# Side-chain substitutions in a minibinder against a FeoA-like domain

The target is a bacterial ferrous iron transporter FeoA-like domain-containing protein: MYLSDLKVGQKAIVLQASKSLPVKLYEMGCMPGEEITLNYAAPFSGPMCFFVQDTLISMRKELAQLVPITDPNVKSFRND

The starting binder is an 85-residue minibinder: SEYEVIQIAMSLLYLSGGKGKPMDILLEIVDESAKENGDPNYVYSVKEDEATKESIDELLERLKAAVRGSPELAALTRELEAALQ

Predicted structure:
């Protein structure tokens, strides 16, 4: 599951990516173990903004697709 | 400076509360400014203490001044001002 999969208002925990991500992400506070919330997403695969603690972070969807997350609130019918 | 537009737009995004046409326009301003600065893989941020230093009206006036050199950003800023009315 990736940041781009969140719905507005959903929360998740950022996970360690297997690929290198831009250092700017880490500098802005988007680090493994942090809780992140989708604040808003522009239409038609437009830019997304997220909250991490007291920081609002904006990025394009293409980058959000590379940042793995947990899904802390999902109880799946198929998750045993 | 070249980042001033983005910083103001990020503060306005923070203050606007996450809904509606102003958010769409603000994200477009950030995206267009990133393109003009040659930063296609951008990550920008604003902290609460920075975003709340000025009112929406003060930030809008600073934004209008900051975009004077860009017709595209100036047009988006006029749309933003109308959407905030």
């Amino acid at each position: 599951m990736y940041l781009s999969d969140l719905k507005v208002g959903q929360k998740a925990i950022v996970l360690q990516a297997s690929k290198s991500l831009p250092v700017k992400l880490y500098e802005m506070g988007c680090m493994p173990g942090e809780e992140i919330t989708l604040n808003y997403a522009a239409p038609f695969s437009g830019p997304m903004c997220f909250f991490v603690q007291d920081t609002l972070i904006s990025m394009r969807k293409e980058l959000a697709q590379l940042v793995p997350i947990t899904d802390p609130n999902v109880k799946s019918f198929r998750n045993d | 400076s070249e980042y001033e537009v983005i910083q103001i737009a990020m503060s306005l995004l923070y203050l606007s509360g996450g809904k509606g046409k102003p958010m769409d326009i603000l994200l477009e301003i950030v995206d267009e400014s990133a393109k003009e600065n040659g930063d296609p893989n951008y990550v920008y941020s604003v902290k609460e203490d920075e975003a709340t230093k000025e009112s929406i009206d003060e930030l809008l006036e600073r934004l209008k001044a900051a975009v004077r050199g860009s017709p595209e950003l100036a047009a988006l800023t006029r749309e933003l001002e109308a959407a905030l009315q």

The site centres on target residues Asp54 to Arg60. Binder Tyr44, Val46 and Glu48 form backbone hydrogen bonds with target Ser58, Leu56 and Asp54, pairing strand with strand. Two binder helices cover the neighbouring surface, including target Tyr40, Pro47, Phe51 and Leu56, while a binder loop reaches the target helix bearing Lys24.

All structures and outcomes here are computed predictions, untested by experiment. Each design is made from the best so far, called the parent, and substitutions are always in the binder.

1. Leu13→Tyr/Gly20→Tyr replaces residues that graze target Leu56 and Tyr40, respectively. The variant is predicted to be a far weaker binder than the parent and is discarded. Binder Tyr13 meets target Asn39 and Tyr40, but Tyr20 finds no steady partner, and the binder loop loses contact with target Met28, Ser58 and Met59. The added bulk may shift the binder's seating.

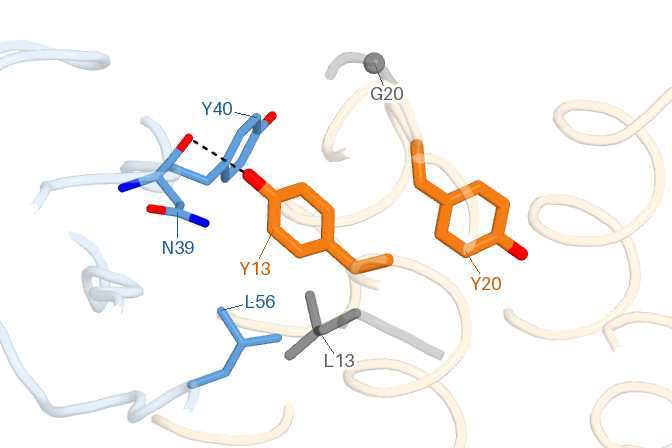
Leu13→Tyr/Gly20→Tyr near target Asn39, Tyr40 and Leu56, with old side chains gray, new ones orange and target residues blue. Dashes in these pictures mark polar contacts in a single prediction; the description keeps to bonds found in a majority of the models.

2. Gly20→Pro/Asp24→Glu/Asn41→Asp/Glu48→Lys alters two neighbours of target Tyr40, an unengaged loop residue and a glutamate close to target Asp54. It yields a binder expected to grip more firmly, which becomes the parent. Binder Glu24 keeps a hydrogen bond to target Tyr40 and reaches Pro43, Asp41 forms a salt bridge with target Lys24, and Lys48 rests against target Asp54. Better charge matching plausibly helps, although no substitution is tested alone.

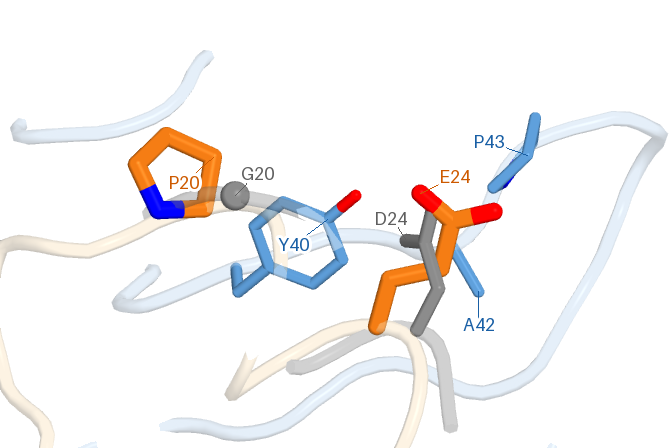
Asp24→Glu/Gly20→Pro beside target Tyr40, Ala42 and Pro43.

3. Lys35→Asp/Lys48→His removes one lysine that brushes target Arg60 and another lying against target Asp54. This renders the binder far less sticky in the prediction, and the parent stays. No reliable binding arrangement emerges. Losing positive charge may matter, but the two effects cannot be separated.

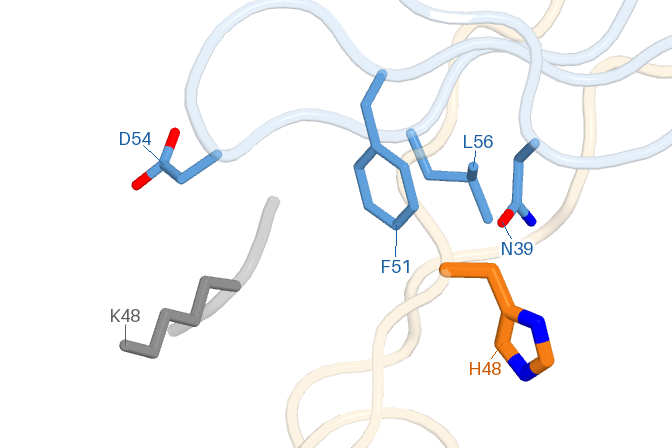
Lys48→His, overlaid on the parent's pose, near target Phe51, Asp54 and Leu56.

4. Tyr42→Leu/Val46→Trp changes a residue resting on target Arg60 and the backbone partner of target Leu56. Predicted binding moves sharply downward, so neither is kept. Binder Leu42 touches target Pro47 and Arg60, and Trp46 leans on target Leu56, but the binder strand loses packing against target Thr55 and Ile57. The large indole may displace its neighbours.

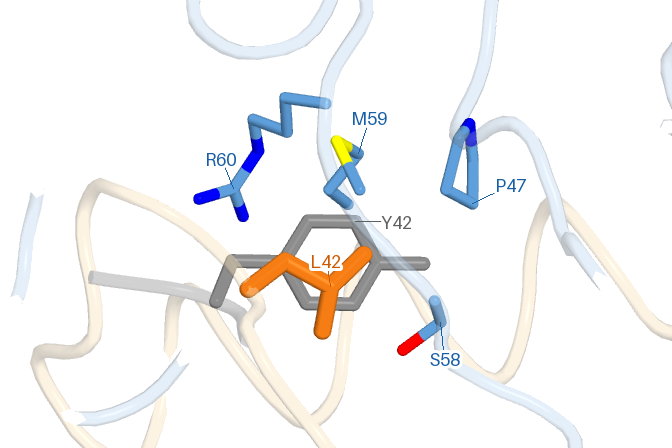
Tyr42→Leu among target Pro47, Ser58, Met59 and Arg60.

5. Glu24→Ser/Tyr44→Phe alters the hydrogen-bond partner of target Tyr40 and the backbone partner of target Ser58. The variant is modelled as much the weaker binder and is dropped. Binder Phe44 keeps the backbone bond, whereas Ser24 touches target Tyr40 without bonding to it. Either that lost bond or the missing tyrosine hydroxyl could be responsible.

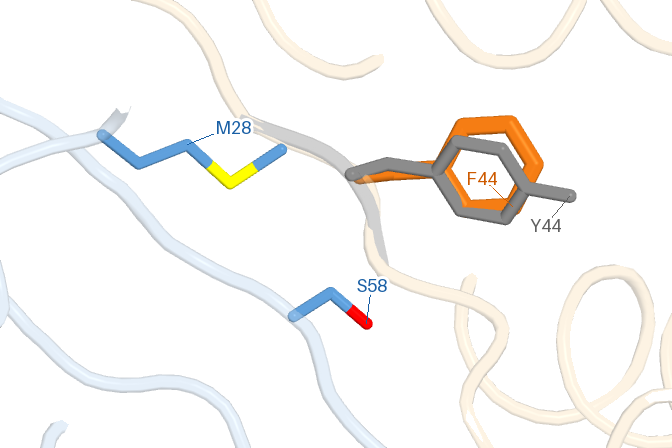
Tyr44→Phe with target Met28 and Ser58.

6. Val46→Trp, now alone, enlarges the residue paired with target Leu56. The resulting binder is predicted to grip far less firmly, and valine stays. The backbone bond survives, but binder Tyr14 parts from target Phe51, and binder Ser45 from target Ile57. Tryptophan seems too bulky here and could account for much of the decline in design 4.

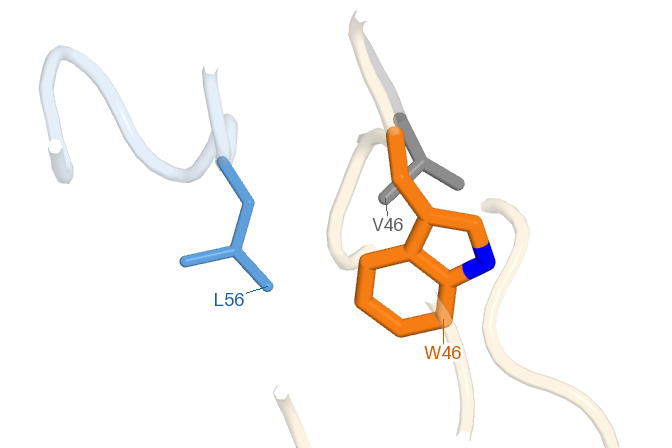
Val46→Trp opposite target Leu56.

7. Asp31→Glu/Pro40→Leu lengthens the acid paired with target Arg60 and replaces a proline with no steady target contact. The modelled binder is about as sticky as before, and the parent is retained. Binder Glu31 preserves the salt bridge and touches target Pro47, while Leu40 remains unengaged. Either acid apparently serves at position 31.

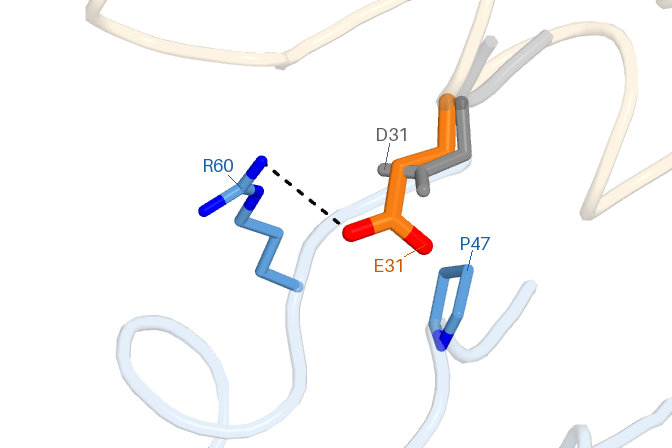
Asp31→Glu with target Pro47 and Arg60.

8. Met10→Leu/Pro20→Glu/Leu27→Phe/Tyr42→Asp changes residues that together touch target Tyr40, Pro47, Leu56, Ser58 and Arg60. Computed affinity falls steeply, and the set is rejected. Binder Phe27 packs broadly and Asp42 forms a salt bridge with target Arg60, yet binder positions 10 and 14 both lose target Leu56. The new contacts may not compensate for uncovering this hydrophobic residue.

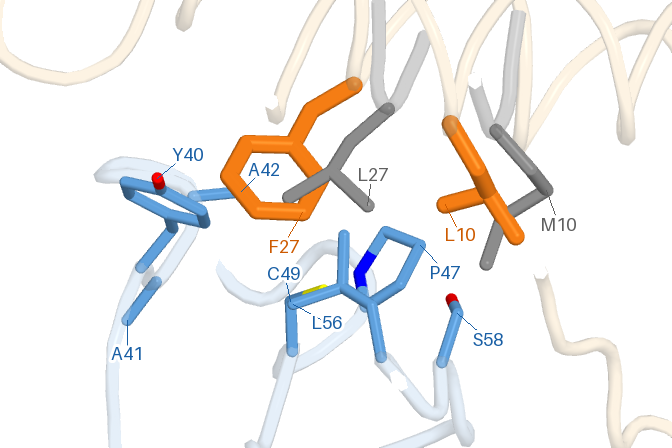
Leu27→Phe/Met10→Leu near target Tyr40, Pro47, Cys49, Leu56 and Ser58.

9. Val46→Lys puts a charge on the backbone partner of target Leu56. The variant is the weaker binder by prediction and is set aside. The backbone bond holds and binder Tyr14 gains a hydrogen bond to target Asp54, but strand packing on target Thr55 and Ile57 disappears. As with tryptophan, a longer side chain probably fits less well than compact, strand-favouring valine.

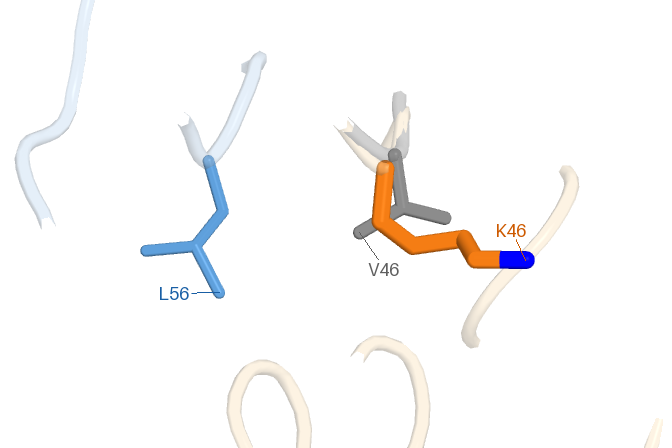
Val46→Lys opposite target Leu56.

10. Met23→Gln/Glu24→Thr changes two helix residues lying against target Tyr40. It yields a firmer predicted grip and becomes the parent. Binder Gln23 still touches that ring, and Thr24 keeps both the hydrogen bond to it and the contact with target Pro43. Elsewhere, binder Met10, Pro40 and Tyr42 gain contacts with target Ile57, Arg60 and Ser58, respectively, suggesting that the pair lets the binder settle more closely.

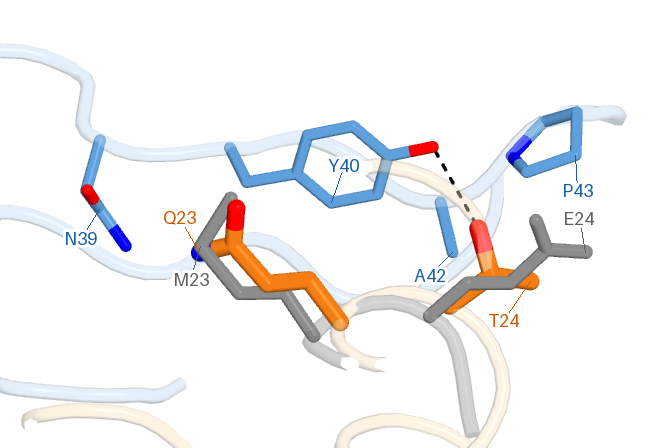
Glu24→Thr/Met23→Gln beside target Asn39, Tyr40 and Pro43.

11. Thr24→Asp/Val46→Ile/Lys47→Pro/Ile56→Thr replaces the partners of target Tyr40, Leu56 and Thr55, plus a helix residue without steady target contact. The binder is computed to be far less sticky, and the parent stands. Its placement on the target becomes uncertain. Proline, which lacks a backbone NH and distorts strands, is a reasonable suspect among the four.

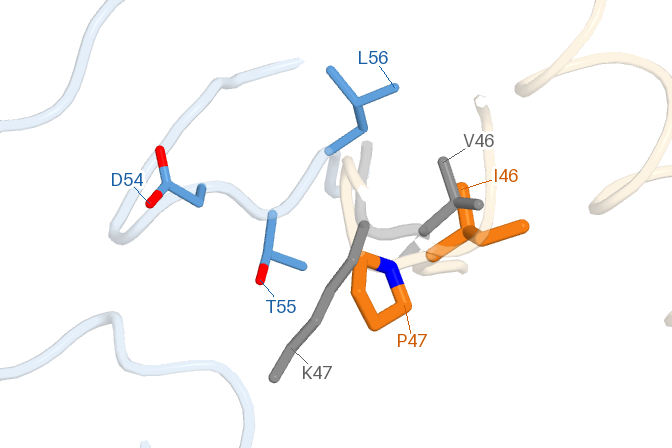
Val46→Ile/Lys47→Pro along target Asp54, Thr55 and Leu56.

12. Met10→Glu exchanges a side chain lying across target Leu56, Ile57 and Ser58. Predicted binding drops sharply, so methionine stays. No dependable complex is obtained, probably because burying a carboxylate against this largely nonpolar surface is costly.

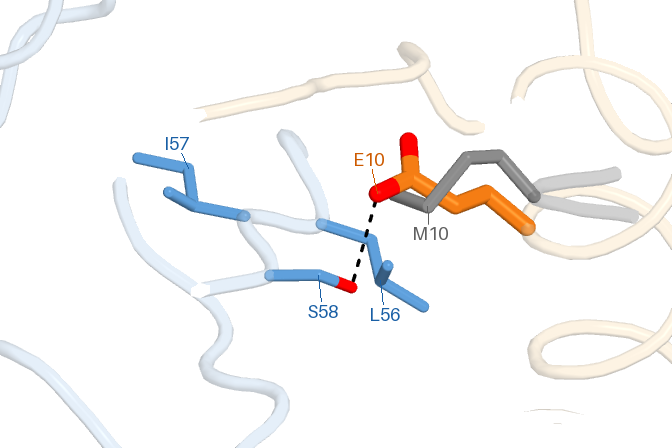
Met10→Glu with target Leu56, Ile57 and Ser58.

13. Tyr44→Leu alters the residue whose backbone bonds to target Ser58. The variant is expected to be a far weaker binder and is not kept. That bond persists, but binder Met10 loses target Ile57, and binder Asp39 loses a salt bridge to target Lys24. Tyrosine may support the interface indirectly by positioning nearby parts of the binder.

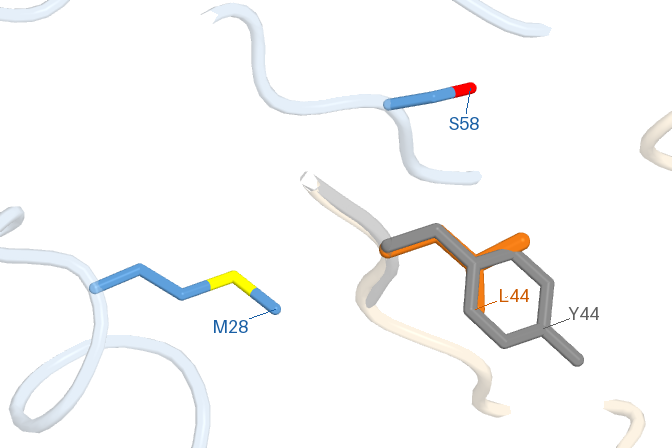
Tyr44→Leu with target Met28 and Ser58.

14. Thr24→Ile/Tyr42→Arg/Val43→Met/Tyr44→Ser changes a partner of target Tyr40 and three residues spanning the target's Lys24 helix and Ser58 to Arg60. The product is predicted to hold far less firmly and is discarded. It cannot be placed reliably. Possible causes include the lost hydroxyl at position 24, a positive charge near target Arg60 and the removal of two aromatic rings.

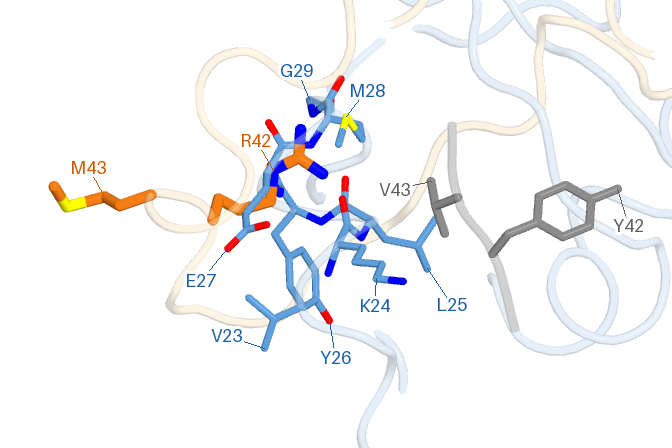
Val43→Met/Tyr42→Arg, overlaid on the parent's pose, near target Lys24, Leu25 and Met28.

15. Lys47→Arg swaps the basic residue resting on target Thr55. This leaves the modelled binder less sticky, and lysine is retained. Arginine only skims target Asp54 and Thr55, while binder Met10 and Leu27 lose target Ile57 and Cys49, respectively. Since charge is conserved, side-chain shape is the likelier cause.

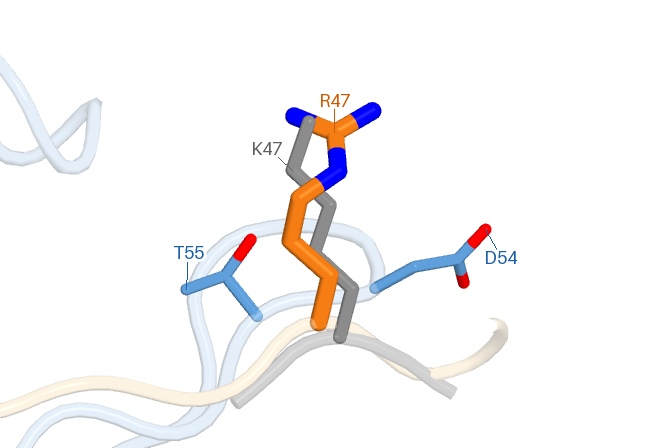
Lys47→Arg beside target Asp54 and Thr55.

16. Lys35→Leu replaces a residue in only glancing contact with target Arg60. The direction of predicted binding is steeply downward, and the parent stays. As in design 3, which also removes this lysine, no trustworthy arrangement is found. Target contacts do not explain the result; the lysine may matter within the binder itself.

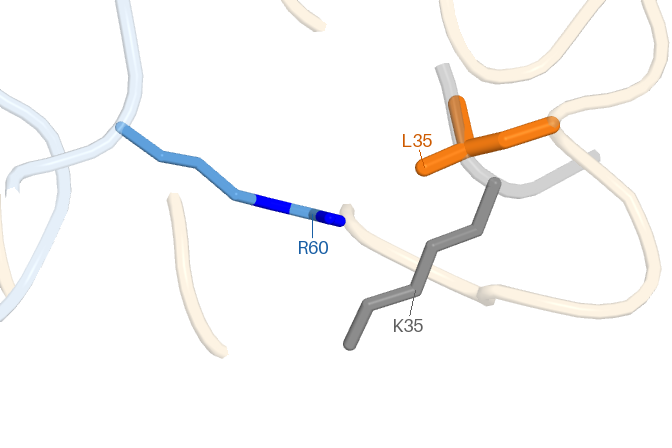
Lys35→Leu, overlaid on the parent's pose, near target Arg60.

17. Ser45→Gly removes a side chain that sits against target Met28 and Ile57. The variant is predicted to be the stronger binder and becomes the parent. Glycine only grazes target Met28, Leu56 and Ile57, and the salt bridge from binder Asp39 to target Lys24 is lost. These contacts do not explain the gain, though glycine may relieve crowding.

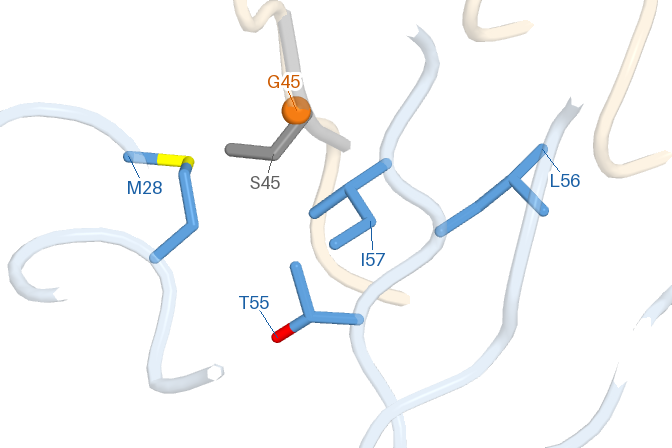
Ser45→Gly near target Met28, Leu56 and Ile57.

18. Tyr3→Glu/Gly17→Gln changes two residues with no lasting target contact. The computed grip is far looser, and neither is carried forward. Binder Gln17 brushes target Asn39 and Phe51, while binder Thr24 loses target Pro43. An indirect effect seems likely, perhaps because the loop at position 17 needs glycine's backbone freedom.

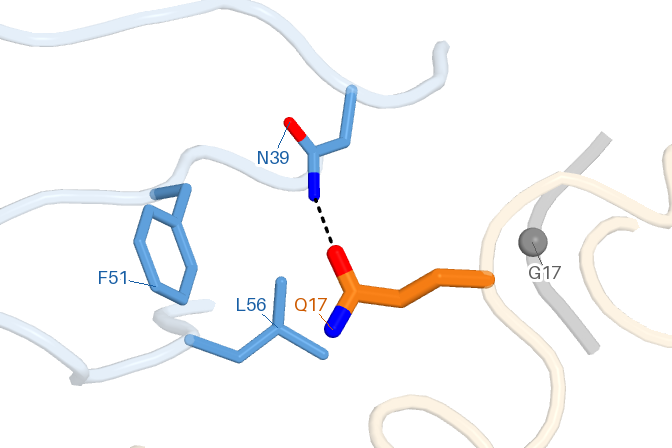
Gly17→Gln near target Asn39, Phe51 and Leu56.

19. Tyr42→Met replaces the residue spanning target Ser58, Met59 and Arg60. It renders the binder less sticky in the prediction, so tyrosine stays. Methionine touches target Pro47 and Arg60, and the loop gains backbone hydrogen bonds, but binder Leu13 loses target Cys49 and Leu56. The lost hydrophobic packing may outweigh the added bonds.

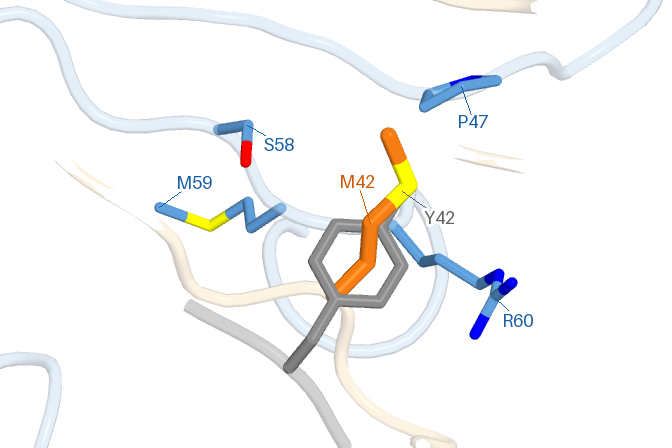
Tyr42→Met among target Pro47, Ser58, Met59 and Arg60.

The best overall is design 17, which carries Gly20→Pro/Met23→Gln/Asp24→Thr/Asn41→Asp/Ser45→Gly/Glu48→Lys. Its interface is confidently modelled, and it is predicted to bind far better than the starting design.

Its sequence is: SEYEVIQIAMSLLYLSGGKPKPQTILLEIVDESAKENGDPDYVYGVKKDEATKESIDELLERLKAAVRGSPELAALTRELEAALQ

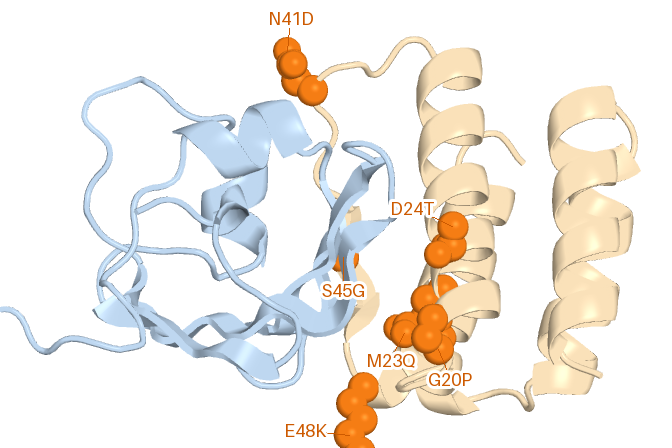
The final complex, with the target pale blue, the binder pale orange and side chains that differ from the start as orange spheres.

The predictions favour a binder whose backbone at positions 44, 46 and 48 pairs with target Ser58, Leu56 and Asp54. Along this binder segment they prefer tyrosine at 44, glycine at 45, compact valine at 46 and lysine at 47. Lysine at 48 suits target Asp54, although its benefit is not isolated.

Beside the strand, they favour hydrophobic cover of target Pro47, Cys49, Phe51 and Leu56 by binder Met10, Leu13, Tyr14 and Leu27. Target Tyr40 is well served by binder Pro20, Gln23 and a hydrogen-bonding side chain such as threonine at 24. Target Arg60 takes an acid at binder position 31 and tyrosine at 42, while binder Val43 covers target Lys24 and Leu25.

The predictions disfavour an acid at binder position 10, long or bulky residues at 46, and replacement of binder Lys35 or Tyr44, even though these two side chains make little target contact. They also disfavour new contacts gained at the expense of packing around target Leu56 and Ile57.